# Side-chain changes in a minibinder for ribosomal protein uL22

The target is the bacterial large ribosomal subunit protein uL22.

Target sequence: MSQFNAYHKNARISAQKVRLVADLVRGMFADEALDTLKYQPQRGARMLEKVIKSAVGNAQDPDQNSGRSHRIEELVITDVRVDGGPMFKRIQPRARGMAFMIKKRSSHIRVGLTHIENV

Starting binder sequence: SELRRRAKALVRRLPRLPPMTLFLELVRRMKRAGYNVDGRVKVRLARLFIEVAQARGDDANVRRLRFFKRLIEERMAQ

Here is the predicted structure of the unmutated complex.
Amino acid sequence: MSQFNAYHKNARISAQKVRLVADLVRGMFADEALDTLKYQPQRGARMLEKVIKSAVGNAQDPDQNSGRSHRIEELVITDVRVDGGPMFKRIQPRARGMAFMIKKRSSHIRVGLTHIENV
Amino acid sequence: SELRRRAKALVRRLPRLPPMTLFLELVRRMKRAGYNVDGRVKVRLARLFIEVAQARGDDANVRRLRFFKRLIEERMAQ
Repeated sequence: MSQFNAYHKNARISAQKVRLVADLVRGMFADEALDTLKYQPQRGARMLEKVIKSAVGNAQDPDQNSGRSHRIEELVITDVRVDGGPMFKRIQPRARGMAFMIKKRSSHIRVGLTHIENV
Repeated sequence: SELRRRAKALVRRLPRLPPMTLFLELVRRMKRAGYNVDGRVKVRLARLFIEVAQARGDDANVRRLRFFKRLIEERMAQ
């Protein structure tokens, strides 16, 4: 189980799209992953970047770590999970006044970090 | 050896995973099975997966595993 976790529930993106960038960063050090994600144009990269930063914040919060602040260079991304979330139904107008129901997918993003000593 | 055999079996079973990910997964599996995975075991496992990364020409994972191994070795020397 990863030591420091963060979540983004109900992200407005399909799980498949996020998984591509999740697979890219799995096993990276956290600082390397953030640098890598800066140059990825996908919306999923922005979302994953925010979740990683949140997990880093948890690792650096002395109140959660008995007064310690873990260095970002020593944190490894040990878990990245992307699950399908609720589907939202929208009405899409069509030509000649026709309207159809369309489905919008969401996902849940979880990032877990572990300090190298606890791997 | 036992560690080498476990590493080879995992690579064969999950051949598409990056070497750093395979290393992390093996450590996790050994801990769940009750093994004491201390710094010495981690260094030995990291060395094995460096070999896997080198054989694949995966320079990024060679760098990651070497960096991880160096950090653990430094902590063990203190």

All structures and binding effects described here are model predictions, and experiments might show something different.

## Helix 2 and the target loop at Arg26 and Gly27

Assuming the binder acquires arginine in place of Met20, the complex is predicted to be far less stable. Met20, in helix 2, rests against Gly27 in a target loop, whereas the arginine variant cannot be placed reliably on the target. A charged group is probably hard to accommodate where a flexible, nonpolar chain fits. The starting design remains the incumbent.

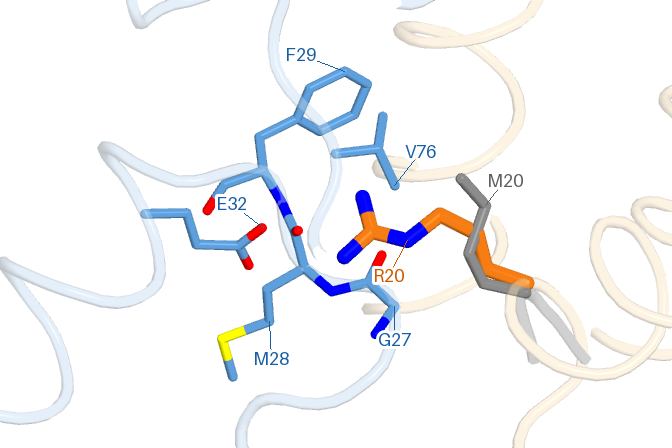
Arginine (orange) in place of binder Met20 (gray), overlaid on the earlier design's pose, with target Gly27, Met28, Phe29, Glu32 and Val76 in blue. These views use one predicted model apiece and draw its polar contacts as dashes; the text follows the consensus of the predictions, so the two can differ.

For the variant with leucine in place of Thr21, predicted binding improves greatly. In helix 2, threonine only grazes target Arg26 and Gly27, while leucine packs against Arg26. Elsewhere, binder Leu71 gains contact with target Glu74, and binder Leu24 loses target Val76 and Thr78. The closer fit against Arg26 plausibly outweighs these losses, and this variant becomes the incumbent.

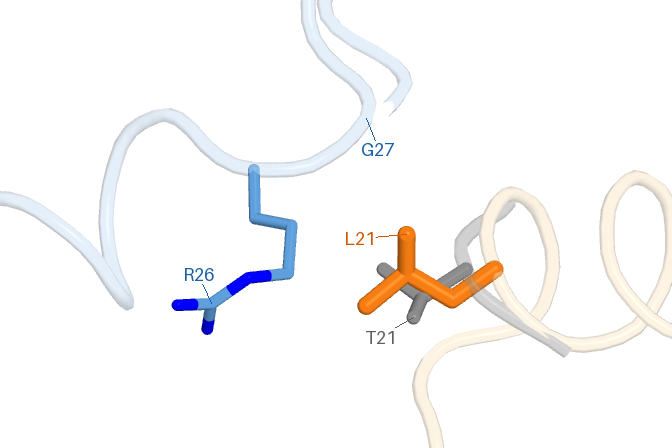
Leucine in place of binder Thr21, beside target Arg26 and Gly27.

Glutamine in place of Leu21 gives about the same predicted affinity. It keeps the packing against target Arg26 and adds a hydrogen bond to that residue's backbone, while binder Leu24 regains target Val76. A polar side chain can apparently serve here if it lies against Arg26. The incumbent keeps leucine.

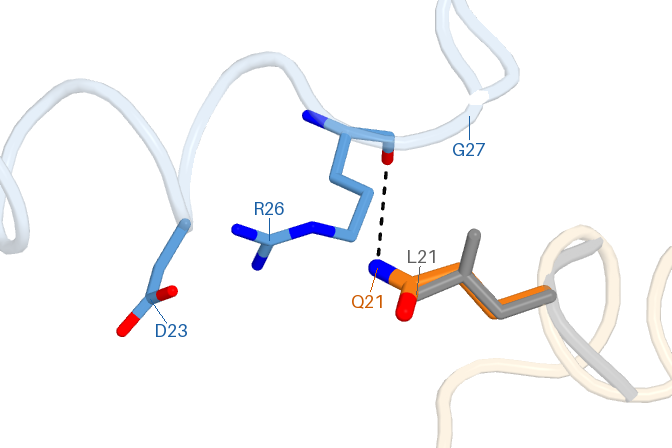
Glutamine in place of binder Leu21, with target Asp23, Arg26 and Gly27.

## The contact face of helix 4

Against the incumbent, isoleucine in place of Arg64 is computed to be far worse. This helix 4 arginine lies along target Met28 and Phe29 and forms a salt bridge with Glu32. With isoleucine, no dependable bound arrangement emerges. The short, branched side chain cannot pair with a carboxylate and may also lack the reach for the packing, so Arg64 stays.

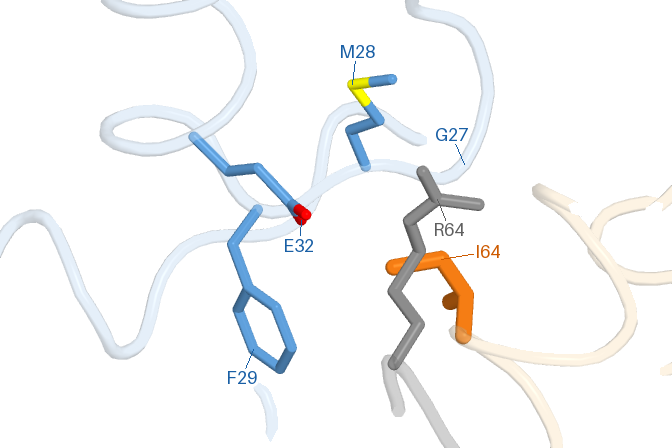
Isoleucine in place of binder Arg64, with target Gly27, Met28, Phe29 and Glu32.

If the binder takes isoleucine in place of Arg75, the complex is expected to be about as stable as before. Arg75, farther along helix 4, forms salt bridges with target Glu74 and Glu117 and leans on the latter. Isoleucine gives up both bridges but packs against target Ile116 and Glu117. The bridges may contribute little, or the packing may compensate. The change is not carried forward.

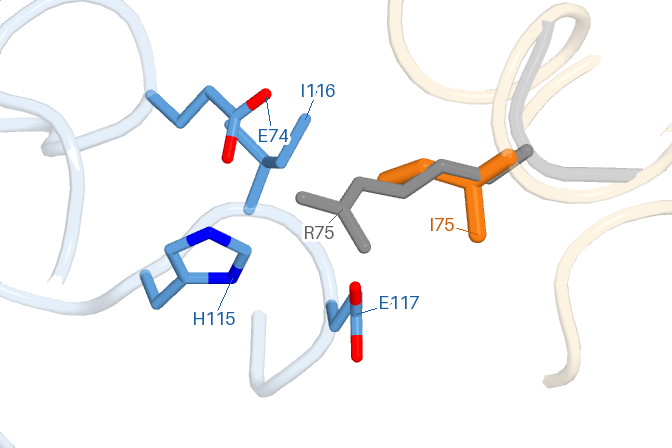
Isoleucine in place of binder Arg75, with target Glu74, His115, Ile116 and Glu117.

For the variant with valine in place of Ile72, modelled binding is essentially unchanged. Isoleucine sits against target Ile116, which valine, one carbon smaller, only brushes. Binder Arg75 also comes near the like-charged target Arg68. Close packing at position 72 seems dispensable, though the incumbent retains isoleucine.

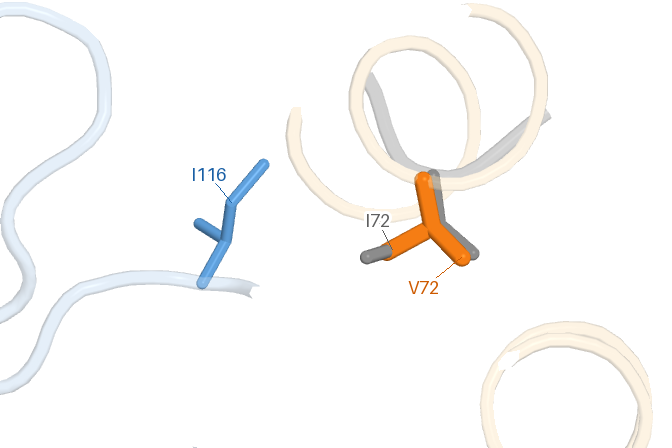
Valine in place of binder Ile72, beside target Ile116.

Tyrosine in place of Arg75 leaves predicted affinity roughly level. The salt bridges give way to a hydrogen bond with target Glu74, and the ring lies against Glu74, His115, Ile116 and Glu117. This broader contact brings no clear advantage, suggesting that the site accepts quite different chemistries. Arg75 is retained.

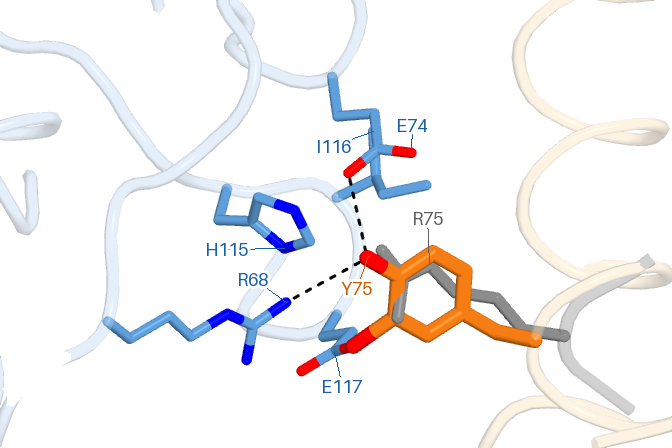
Tyrosine in place of binder Arg75, with target Arg68, Glu74, His115, Ile116 and Glu117.

## In and around the target's C-terminal segment and Phe29 patch

Compared with the incumbent, glutamine in place of Lys31 is predicted to bind far worse. From helix 2, the lysine donates hydrogen bonds to the backbone of target Asn118 and Val119. Glutamine keeps only the bond to Val119, and binder Ile72 loses contact with target Ile116. Lysine's reach and positive charge probably suit the backbone oxygens at the end of the target chain, and it is kept.

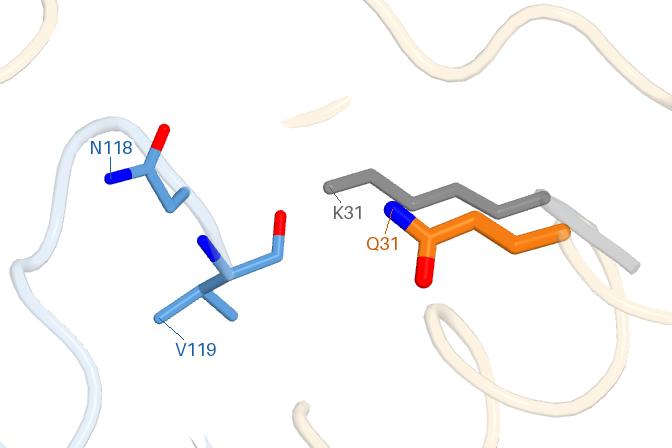
Glutamine in place of binder Lys31, beside target Asn118 and Val119.

Assuming tyrosine in place of Phe68, the modelled complex is far less stable. This helix 4 phenylalanine nestles among target Phe29, Val76, Ile116 and Val119, a hydrophobic cluster. Tyrosine keeps Phe29 and Ile116 and forms a hydrogen bond to the Ile116 backbone, but loses both valines. Binder Leu71 also parts from target Glu74. Accommodating the hydroxyl appears to cost more than the new bond returns, so Phe68 stays.

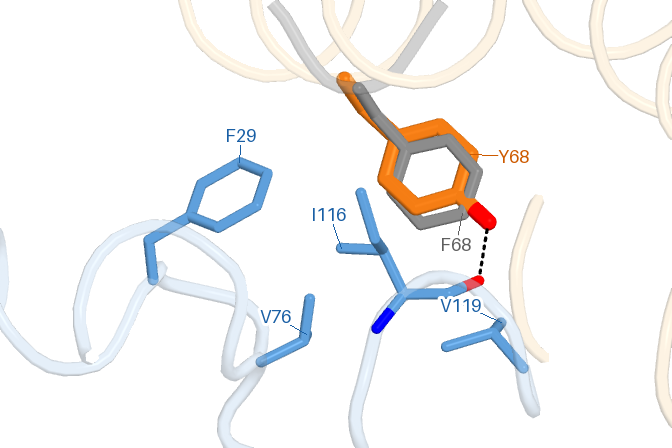
Tyrosine in place of binder Phe68, among target Phe29, Val76, Ile116 and Val119.

For the variant with histidine in place of Phe68, predicted binding deteriorates sharply. Whereas phenylalanine spans the hydrophobic cluster, the histidine variant has no trustworthy position on the target. Its smaller, more polar ring is presumably a poor match for these nonpolar side chains. The incumbent stands.

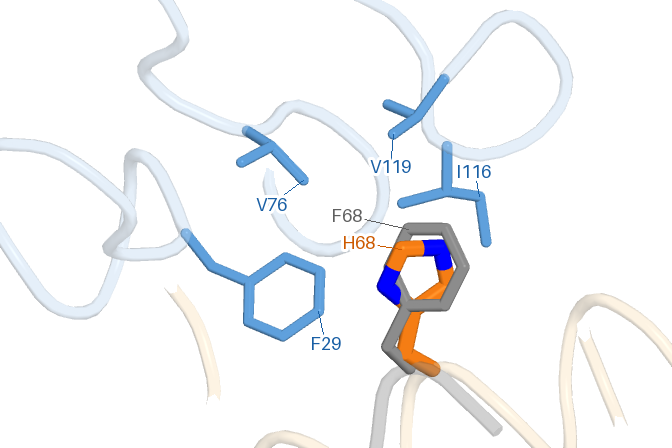
Histidine in place of binder Phe68, with target Phe29, Val76, Ile116 and Val119.

Aspartate in place of Arg47 yields much the same predicted affinity. Neither side chain at this helix 3 position makes lasting contact with the target, which likely explains why even a charge reversal is tolerated. The change is not adopted.

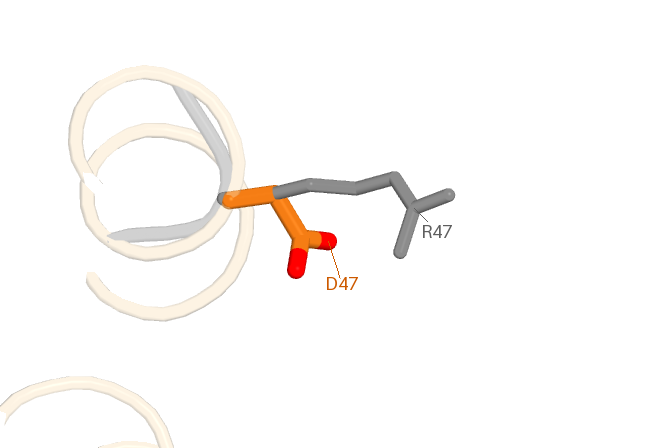
Aspartate in place of binder Arg47, with no target residue near enough to draw.

Relative to the incumbent, valine in place of Phe68 is computed to be far worse. Of the target's hydrophobic cluster, valine reaches only Ile116. Binder Met20 shifts from target Gly27 to Phe29, and binder Leu21 picks up Gly27. Binder Lys31 and Lys42 lose their bonds to the backbone of target Asn118 and Glu117, respectively. Phe68 is kept, and its bulk seems to help seat the wider interface in a way that hydrophobicity alone does not.

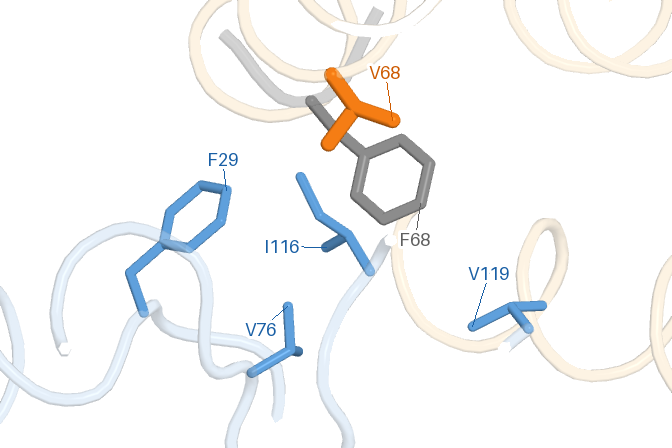
Valine in place of binder Phe68, with target Phe29, Val76, Ile116 and Val119.

If the binder acquires glutamine in place of Lys42, the complex is expected to be far less stable. This helix 3 lysine forms hydrogen bonds to the backbone of target Glu117 and Val119, and glutamine preserves only the latter. Binder Leu21 gains target Gly27, but binder Leu71 and Ile72 lose target Glu74 and Ile116, respectively. As at binder position 31, a neutral amide appears unable to replace a charged amine that bridges backbone oxygens. Lys42 remains.

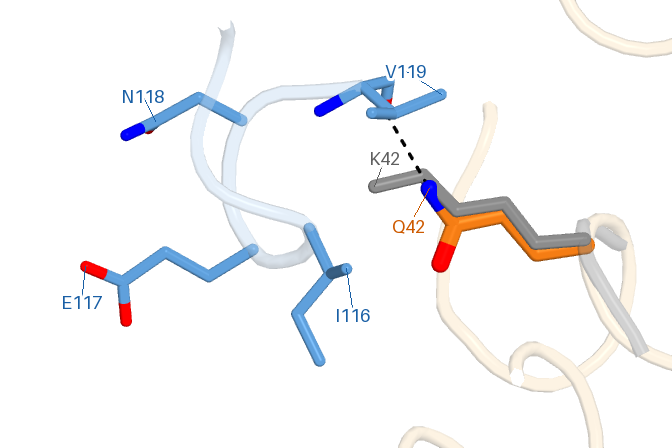
Glutamine in place of binder Lys42, with target Ile116, Glu117, Asn118 and Val119.

For the variant with phenylalanine in place of Lys31, computed binding falls steeply. The ring cannot donate lysine's hydrogen bonds to the backbone of target Asn118 and Val119, and the bound geometry becomes uncertain. Added bulk may contribute, but the glutamine result suggests that losing the amine is damaging enough. The change is dropped.

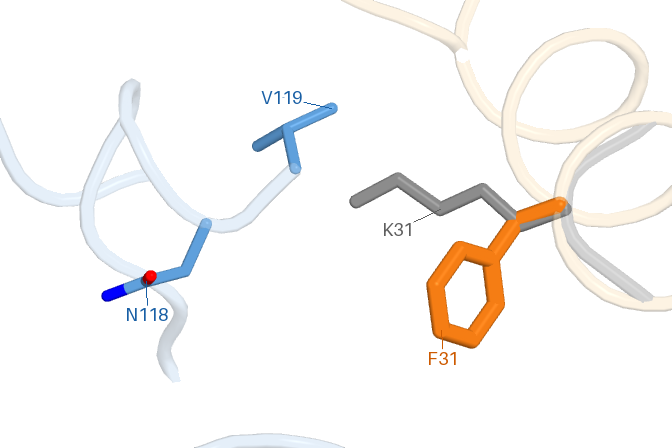
Phenylalanine in place of binder Lys31, overlaid on the earlier design's pose, with target Asn118 and Val119.

Arginine in place of Phe67 brings a gain in predicted affinity. Phenylalanine at this helix 4 position contacts only target Phe29. Arginine preserves that packing and adds a salt bridge to target Asp31 and a hydrogen bond to the backbone of target Glu73. Binder Arg75 also settles against target His115. The benefit plausibly comes from a long side chain that covers Phe29 while reaching polar partners beyond it. This variant, which also carries Leu21, becomes the incumbent.

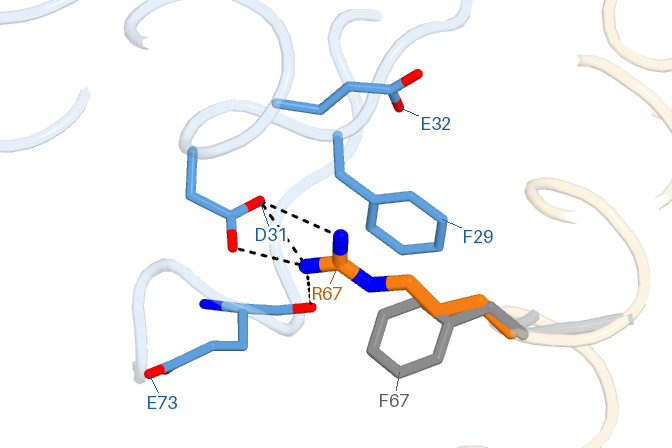
Arginine in place of binder Phe67, with target Phe29, Asp31, Glu32 and Glu73.

## Contacts with target Glu117 and Arg26, and the surrounding binder surface

Against the new incumbent, asparagine in place of Arg75 is predicted to be about equivalent. The salt bridges to target Glu74 and Glu117 disappear, as does the packing against His115 and Glu117, leaving a hydrogen bond to Glu117. Together with the isoleucine and tyrosine variants, this suggests that the bridges add little net stability, perhaps because water competes for them. Arg75 stays.

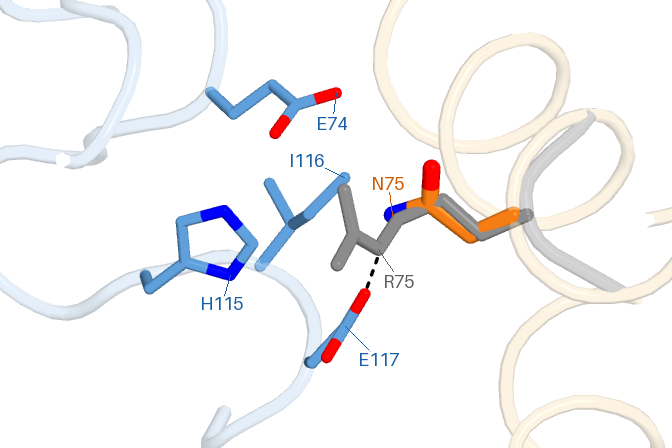
Asparagine in place of binder Arg75, with target Glu74, His115, Ile116 and Glu117.

Assuming the binder takes valine in place of Leu21, the modelled complex is about as stable as before. Valine still rests against target Arg26, and binder Leu24 regains target Val76. Since valine is close to threonine in size and glutamine is polar, neither length nor hydrophobicity alone explains this position. Packing against Arg26 is the likelier common factor. Leucine is retained.

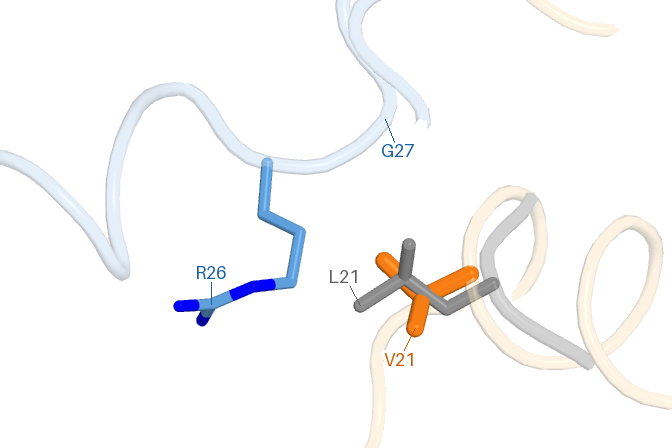
Valine in place of binder Leu21, beside target Arg26 and Gly27.

For the variant with glutamate in place of Arg66, predicted binding holds roughly steady. Although position 66 lies between contact residues in helix 4, neither side chain engages the target consistently, presumably because the helical turn points it away. The incumbent is unchanged.

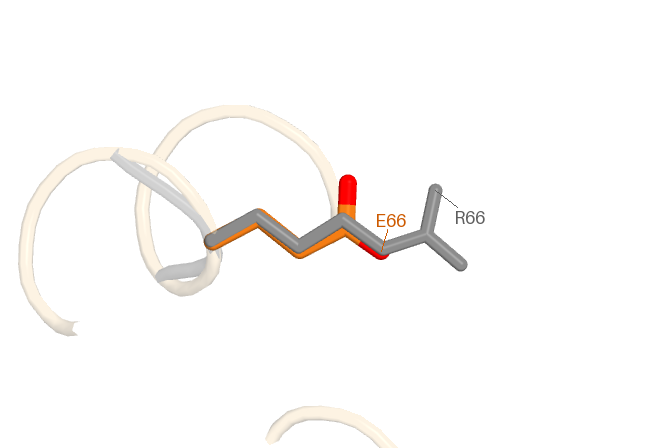
Glutamate in place of binder Arg66, with no target residue close enough to show.

Tyrosine in place of Leu14 results in near parity in predicted affinity. The position lies in a binder loop, where neither residue has a persistent target partner, so the larger ring apparently has nothing to add. Leu14 is kept.

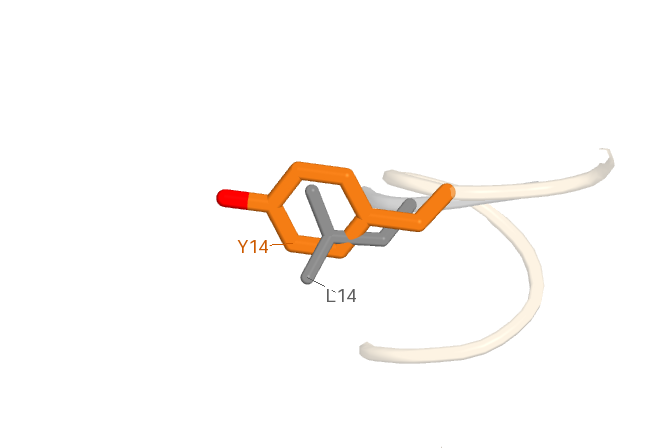
Tyrosine in place of binder Leu14, with no target residue within drawing range.

## The whole interface

The best design overall carries leucine in place of Thr21 and arginine in place of Phe67. It is predicted to bind far better than the starting design, and its interface is modelled with confidence.

Final binder sequence: SELRRRAKALVRRLPRLPPMLLFLELVRRMKRAGYNVDGRVKVRLARLFIEVAQARGDDANVRRLRRFKRLIEERMAQ

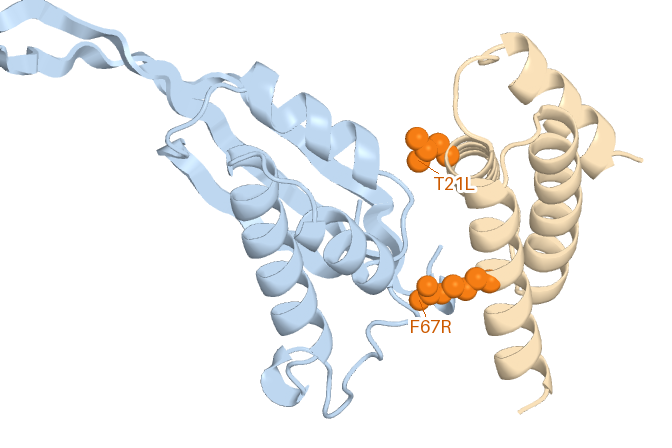
The final complex, with the target in pale blue, the binder in pale orange and the changed side chains, Leu21 and Arg67, as orange spheres.

The predictions favor a hydrophobic center flanked by well-placed positive charges. Binder position 68 calls for phenylalanine, which spans target Phe29, Val76, Ile116 and Val119. Lysines at binder positions 31 and 42 hold the backbone of the target's C-terminal segment. Arginines at binder positions 64 and 67 combine packing around target Phe29 with salt bridges to target Glu32 and Asp31, respectively. In helix 2, methionine is preferred to arginine at position 20, and position 21 is best served by a side chain that lies against target Arg26, as leucine, glutamine and valine do.

Binder position 75 accepts varied chemistry, position 72 tolerates valine, and the changes at positions 14, 47 and 66 make little predicted difference. The changes to avoid, according to the models, are a smaller or more polar residue at binder position 68, neutral replacements for the two lysines or Arg64, and arginine at position 20.